The target is an XRE family transcriptional regulator from Corynebacterium, possibly a single domain of it. The site combines helical surface with neighbouring strand and loop residues, and the binder is an antibody Fv.

Target: MMDTISAPRFRVRPGVLDHIMRTRRLQTEEQLAAALGTNVDRLGDMRAGAPVTARMALHIATLQGDGDFIAGYCEPIAA

Starting design: VH: QVQLKESGPGLVAPSQSLSITCTVSGFSLTSAAVHWVRQPPGKGLEWLGVIYTFAILLYNSALMSRVSISKDNSKSQVFLKMKSLQTDDTAMYYCARQGRPTSTGGSGMDYWGQGTSVTVSS VL: QAVVTQESALTTSPGETVTLTCRSSTGSVGVGHFLNWVQEKPDHLFTGLIGGKSNRVPGVPARFSGSLIGDKAALTITGAQTEDEAIYFCALYSGTSWVFGGGTKLTVL

Computed backbone of the complex, before any changes:
Amino acid sequence: MMDTISAPRFRVRPGVLDHIMRTRRLQTEEQLAAALGTNVDRLGDMRAGAPVTARMALHIATLQGDGDFIAGYCEPIAA
Amino acid sequence: QVQLKESGPGLVAPSQSLSITCTVSGFSLTSAAVHWVRQPPGKGLEWLGVIYTFAILLYNSALMSRVSISKDNSKSQVFLKMKSLQTDDTAMYYCARQGRPTSTGGSGMDYWGQGTSVTVSS
Amino acid sequence: QAVVTQESALTTSPGETVTLTCRSSTGSVGVGHFLNWVQEKPDHLFTGLIGGKSNRVPGVPARFSGSLIGDKAALTITGAQTEDEAIYFCALYSGTSWVFGGGTKLTVL
């Protein structure tokens, strides 16, 4: 049974990362990656729908001032 | 020039395993994901899975017990393995690049290989 | 697993505008979906056309455009040409899987 520490994974909803760039006035992929605490290659994966951790999903929601509403920014993915 | 090319065994006996290699050029596997897709004769496309730049995997849930995807970035190769093949696994098998999306654009499964034919027959 | 439905066949003429649609059994195509339009020409020549809702793959002619219409995704060819005769697939990424539609065979007469 896969109910161990296999924490829920998320997918960043389309358009969310671009919205962060607009609201945070970030101009480049490098700046966005730095704001997310990641790198441009992982950022590209995220834009393409790669799973992110719950911590990254929370970070994204928090950057938008809405840390209690992860679902508005990231969609849960079944394991 | 972005290119992908699949190479597989052609003919496989039932119950055996399949291995296909996708060799890519014109881009780095550290900067783009690669999808595997198949098309049975006379039918539509069926997605098998994707491997992302940091080797994160997603699989078609209907097939995930039989499908394994891996890669070797230094060889520019992505590997598809399937076990327990049956005749309805007969298909053309394709790899396709997921180009890196940015704020200025993204392109989905933009470049596809020519495909490799796999026939499962006794 | 979602079922993605496309028209099985459409016929158009050179210079005409034609719209192909893509519908999901799990609800409206829109928020939360990643979308891809792909063209298949003889012999098994697949090329991406549209990534996301409307982003044209570089090199794809401007007559191809992607959009959302009502609860469906749409691929519009404005001023169809004879070389556009092909099979067009849409794919939707939702939940844990990409799911392809059955494909639309477009005939240009």

Numbering runs sequentially along each chain, without an antibody scheme. Binder residues are labelled heavy or light, and all others are the target's. The site centres on the stretch from Asp41 to Pro51, flanked by Arg11, Pro14, Met21, Glu29 and Ile77. Every structure here, and every gain, loss or tie, is computed rather than measured.

The first trial changes heavy tyrosine 52 to leucine and light tyrosine 93 to arginine. Heavy Tyr52 lies against Asp45, Ala48 and Ala50, light Tyr93 against Arg11 and Gly49, and each hydrogen bonds to target backbone. Compared with the start, the pair produces far looser predicted binding. No reliable pose emerges, so lost aromatic surface and repulsion from Arg11 are only guesses.

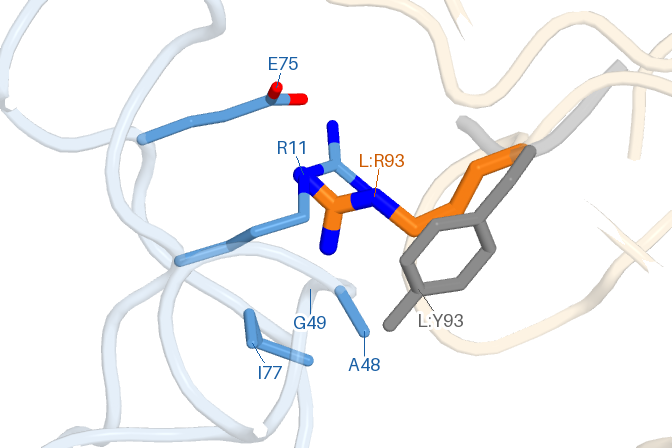
Light tyrosine 93 to arginine, overlaid on the starting pose near Arg11 and Gly49, with the old side chain gray, the new orange and the target blue. These views use one predicted model apiece and draw its polar contacts as dashes; the discussion ignores those that don't recur across predictions.

Next come light glycine 32 to aspartate and light phenylalanine 34 to methionine. The glycine grazes Pro14 and Glu75, while the ring covers Arg11, Pro14 and Gly49. Once these are introduced, the predicted binding is neither tighter nor weaker. Light Met34 meets Ala48 and Gly49, and light Asp32 gains a backbone hydrogen bond to Arg11 as light Gly95 loses one, apparently an even trade.

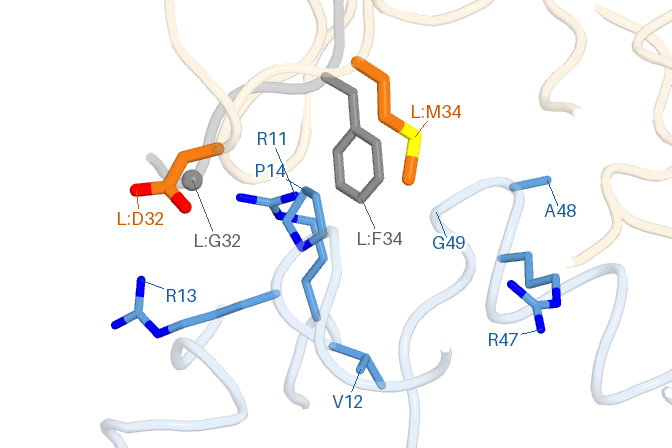
Light glycine 32 to aspartate and phenylalanine 34 to methionine, with Arg11, Pro14, Ala48 and Gly49.

The third trial changes light tyrosine 93 to leucine, at the residue that contacts Arg11 and bonds to the Gly49 backbone. The modeled complex suggests that this tightens binding, and it becomes the current lead. The hydrogen bond goes, but leucine keeps both packing partners and light Phe34 now reaches Ala48. A smaller aliphatic group probably lets the surfaces settle together.

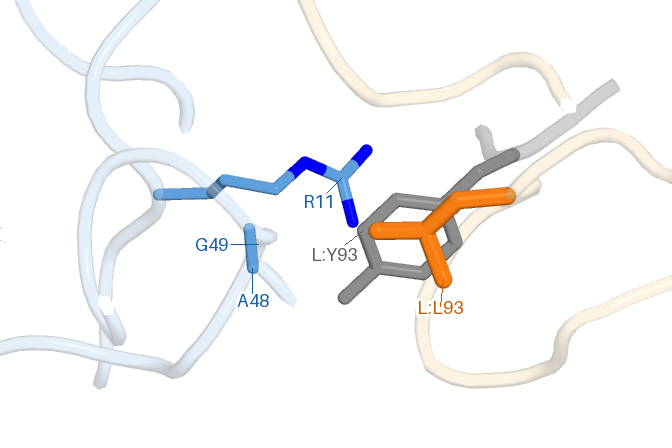
Light tyrosine 93 to leucine, with Arg11, Ala48 and Gly49.

Heavy tyrosine 52 to tryptophan is paired with light glycine 95 to threonine. The tyrosine sits over Asp45, Ala48 and Ala50, and the glycine's backbone bonds to Arg11. Swapped into the current lead, they boost predicted binding, and both are carried forward. Light Thr95 keeps the backbone bond, while heavy Trp52 gives up the bond to Ala48 but spreads onto Gly49 and Pro51. Small residues leave a shallow surface that should suit an indole, though neither replacement is tested alone.

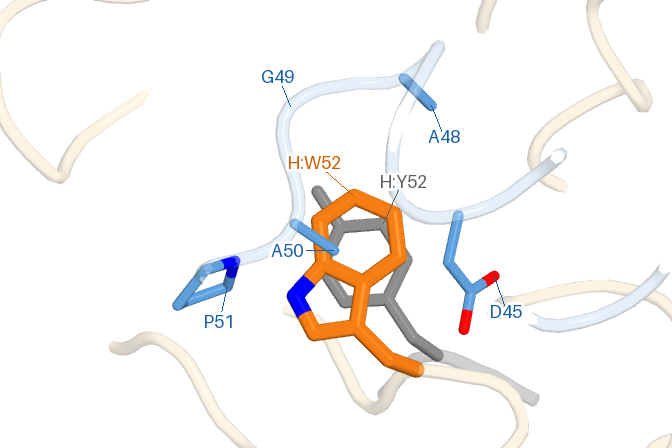
Heavy tyrosine 52 to tryptophan, with Asp45 and Ala48 through Pro51.

Trial five changes heavy tryptophan 52 to glutamate, on that same patch, and heavy arginine 100 to lysine, at a salt bridge with Asp41. Against the current lead, they produce much looser predicted binding. The complex cannot be placed with confidence. A carboxylate near Asp45 is a plausible culprit, but the lysine may contribute.

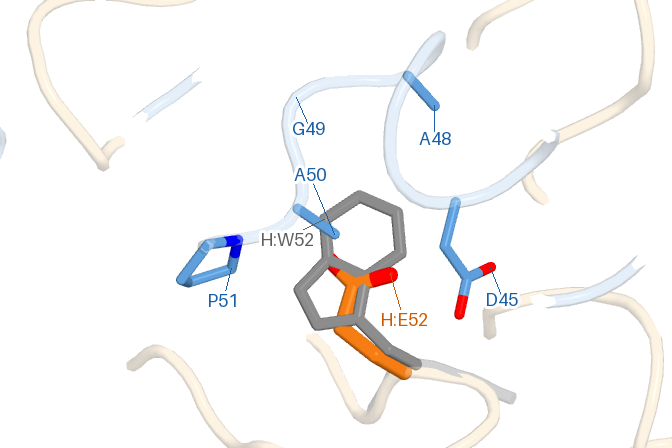
Heavy tryptophan 52 to glutamate, overlaid on the earlier pose with Asp45 and Ala48 through Pro51.

Then come heavy arginine 100 to glycine and light histidine 33 to tryptophan. The arginine pairs with Asp41, and the histidine only brushes Pro14. With both introduced, the design becomes a far weaker predicted binder. Light Trp33 stays marginal, but the salt bridge disappears, heavy Pro101 leaves Ala48, and heavy Ser103 loses Met21 and Glu29. This suggests that the arginine helps anchor the whole heavy CDR3 loop.

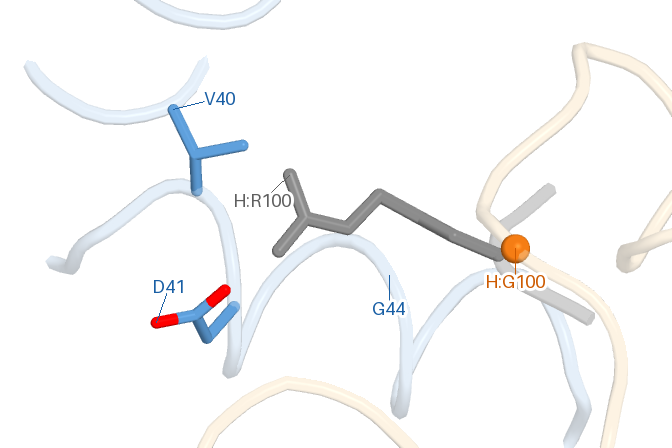
Heavy arginine 100 to glycine, with Val40, Asp41 and Gly44.

Light threonine 96 to serine removes a methyl group from a residue resting on Ile77. The modeled complex suggests essentially no change in binding. Serine holds no lasting contact, so this packing seems to be worth little.

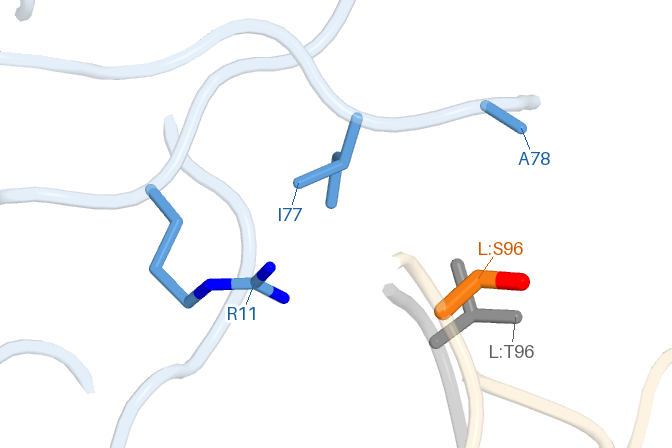
Light threonine 96 to serine, with Arg11, Ile77 and Ala78.

The eighth trial combines light glycine 32 to alanine, at the fringe of Pro14, with light threonine 95 to alanine, where the backbone bonds to Arg11. Swapped into the current lead, they leave predicted binding about the same. Light Ala32 makes no persistent contact, light His33 settles against Pro14, and the Arg11 bond survives, as a main-chain bond can. That hints that the tryptophan drove the gain in trial four.

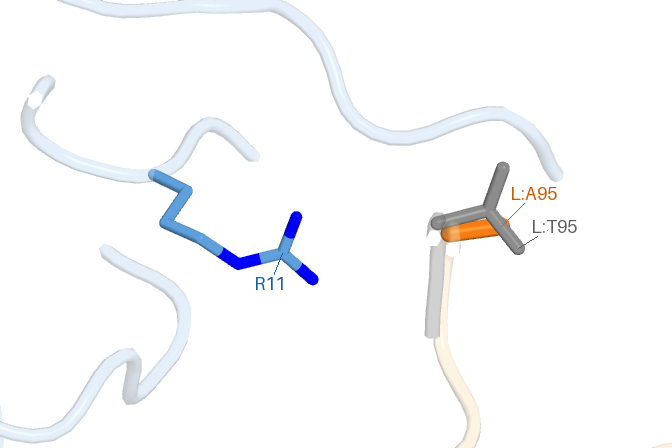
Light threonine 95 to alanine, with Arg11.

Heavy serine 103 to lysine comes with light threonine 96 to isoleucine. The serine touches Met21 and bonds through its backbone to Glu29, while the threonine meets Ile77. The pair produces predicted binding equivalent to the current lead's. Light Ile96 keeps Ile77, heavy Lys103 merely skims Asp18 and Arg47, and heavy Thr102 loses Glu29. The loop tip's contacts thus look dispensable.

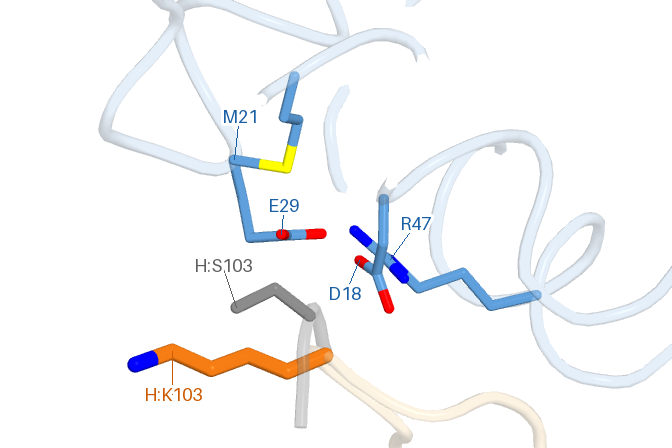
Heavy serine 103 to lysine, with Asp18, Met21, Glu29 and Arg47.

Trial ten changes light leucine 93 to phenylalanine, where the leucine lies against Arg11. Once it is introduced, the design is a weaker predicted binder. The ring contacts Gly49 instead, and a new backbone bond from light Ser94 to Arg11 does not compensate. Since tyrosine also trails leucine, the space probably fits a branched aliphatic group better than a ring.

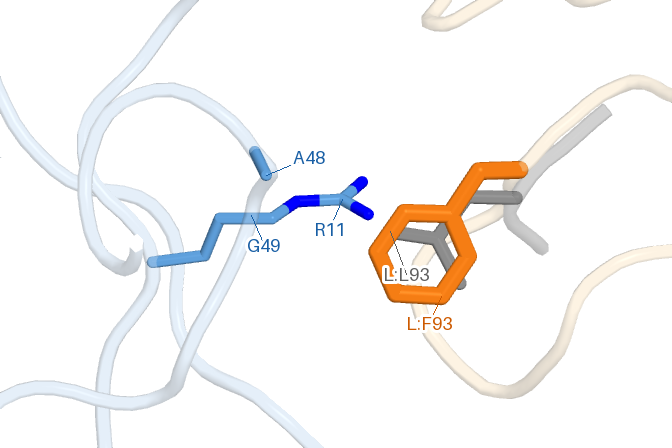
Light leucine 93 to phenylalanine, with Arg11, Ala48 and Gly49.

Next are heavy tryptophan 52 to isoleucine and heavy threonine 102 to lysine. The tryptophan spans Asp45 and Ala48 through Pro51, and the threonine touches Glu29. The modeling suggests that these loosen binding greatly. There is no dependable pose to inspect, but every variant without an aromatic at heavy 52 has fared this way, albeit always with a second replacement.

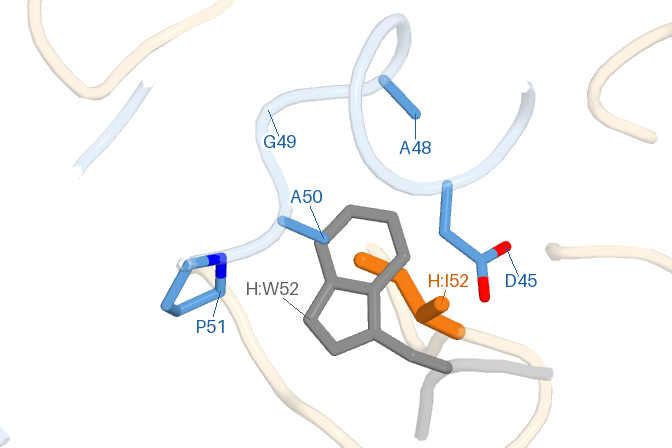
Heavy tryptophan 52 to isoleucine, overlaid on the earlier pose with Asp45 and Ala48 through Pro51.

Trial twelve changes heavy threonine 53 to alanine and heavy isoleucine 56 to threonine. The former hydrogen bonds to Asp45 through both side chain and backbone, and the latter rests on Pro51. Swapped into the current lead, they severely impair predicted binding. Heavy Ala53 keeps only the backbone bond, and heavy Phe54 adds another to Asp45. Heavy Thr56 still meets Pro51, but heavy Leu58 loses it and heavy Trp52 loses Ala48. The missing hydroxyl, a good partner for a carboxylate, is the likelier cause, though it is not isolated.

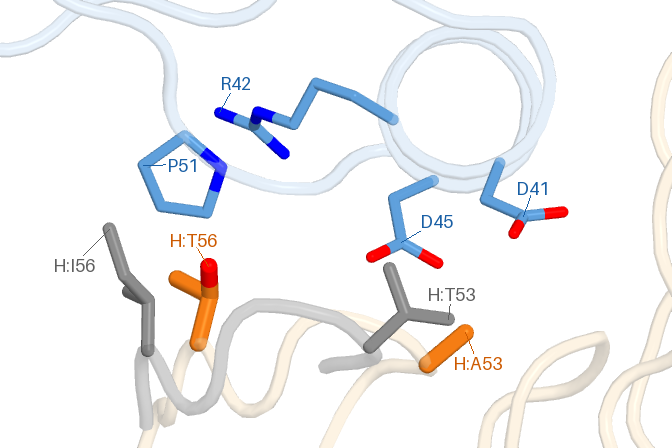
Heavy threonine 53 to alanine and isoleucine 56 to threonine, with Asp45 and Pro51.

Heavy leucine 57 to threonine accompanies heavy leucine 58 to isoleucine. The first leucine just reaches Arg9, and the second lies on Pro51. Compared with the current lead, the pair produces tighter predicted binding, and both are kept. Heavy Thr57 has no stable contact, heavy Ile58 stays on Pro51, and heavy Ile56 comes off it. These contacts do not explain the gain, although beta-branched residues might steady the local strand.

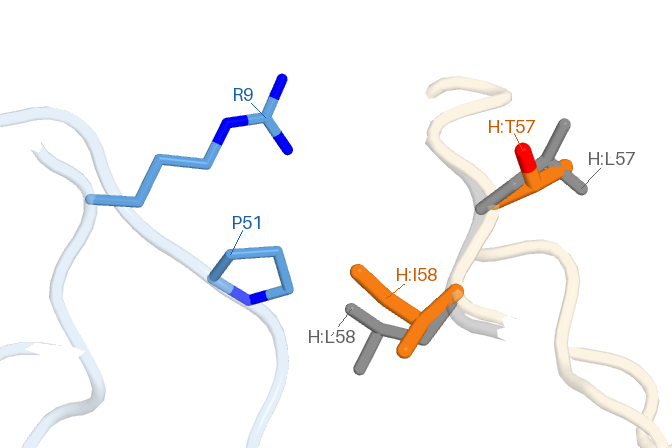
Heavy leucine 57 to threonine and leucine 58 to isoleucine, with Arg9 and Pro51.

Light valine 31 to alanine and light glycine 32 to glutamate alter residues that only graze Pro14. With them, the design is predicted to bind about as well as the current lead. Both remain peripheral, and added packing of heavy Arg100 on Val40 brings no evident benefit.

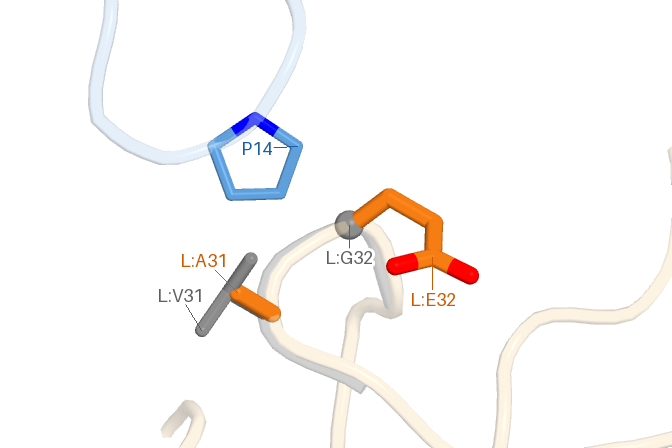
Light valine 31 to alanine and glycine 32 to glutamate, with Pro14.

Trial fifteen pairs light glycine 32 to glutamate, beside Pro14, with light threonine 96 to serine, now only in glancing contact with Arg11 and Ile77. The modeled complex suggests no real change in binding. The glutamate skims Pro14 and the serine Arg11, probably too lightly to matter.

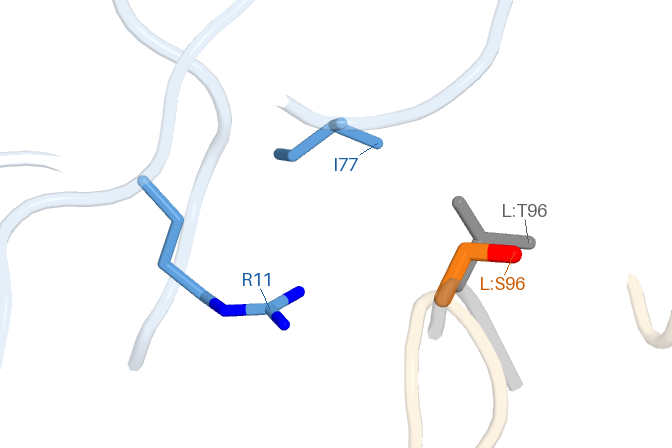
Light threonine 96 to serine, with Arg11 and Ile77.

Light glycine 32 to glutamate is also tried alone, again at the edge of Pro14. Swapped into the current lead, it does not appreciably alter predicted binding. The glutamate finds no regular partner and presumably faces solvent, while heavy Ser103 gains a hydrogen bond to Glu29 without apparent effect.

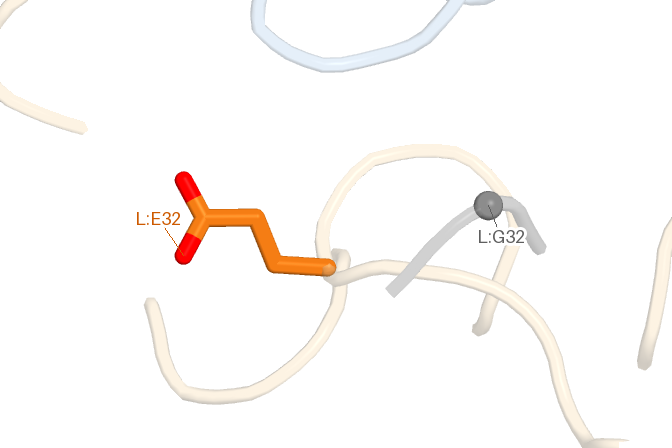
Light glycine 32 to glutamate, with the old binder overlaid on the new pose and no target residue near enough to draw.

The best design is therefore that of trial thirteen, carrying heavy Trp52, Thr57 and Ile58 with light Leu93 and Thr95. Its modeled interface is confident, and its predicted binding is far better than the start's.

Final design: VH: QVQLKESGPGLVAPSQSLSITCTVSGFSLTSAAVHWVRQPPGKGLEWLGVIWTFAITIYNSALMSRVSISKDNSKSQVFLKMKSLQTDDTAMYYCARQGRPTSTGGSGMDYWGQGTSVTVSS VL: QAVVTQESALTTSPGETVTLTCRSSTGSVGVGHFLNWVQEKPDHLFTGLIGGKSNRVPGVPARFSGSLIGDKAALTITGAQTEDEAIYFCALLSTTSWVFGGGTKLTVL

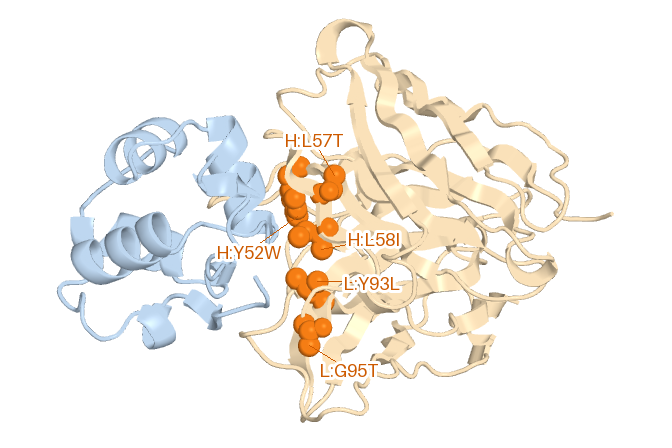
The final complex, with the target pale blue, the binder pale orange and the changed side chains as orange spheres.

For this target, the predictions favor a broad aromatic at heavy 52 over Ala48 through Pro51, with polar partners for the nearby acids: the heavy Thr53 hydroxyl for Asp45 and heavy Arg100 for Asp41. Those preferences rest on paired replacements. The directly isolated preference is for leucine over an aromatic at light 93, beside Arg11. Heavy Ile58 on Pro51 is favored together with heavy Thr57, while heavy Phe54, heavy Pro101 and light Phe34 supply further nonpolar packing. Light 31, 32, 95 and 96 and heavy 103 appear tolerant, with little to gain from the residues tried. The changes to avoid, by these predictions, are an aliphatic or acidic residue at heavy 52, a ring at light 93, and removal of the side chains that engage Asp41 and Asp45.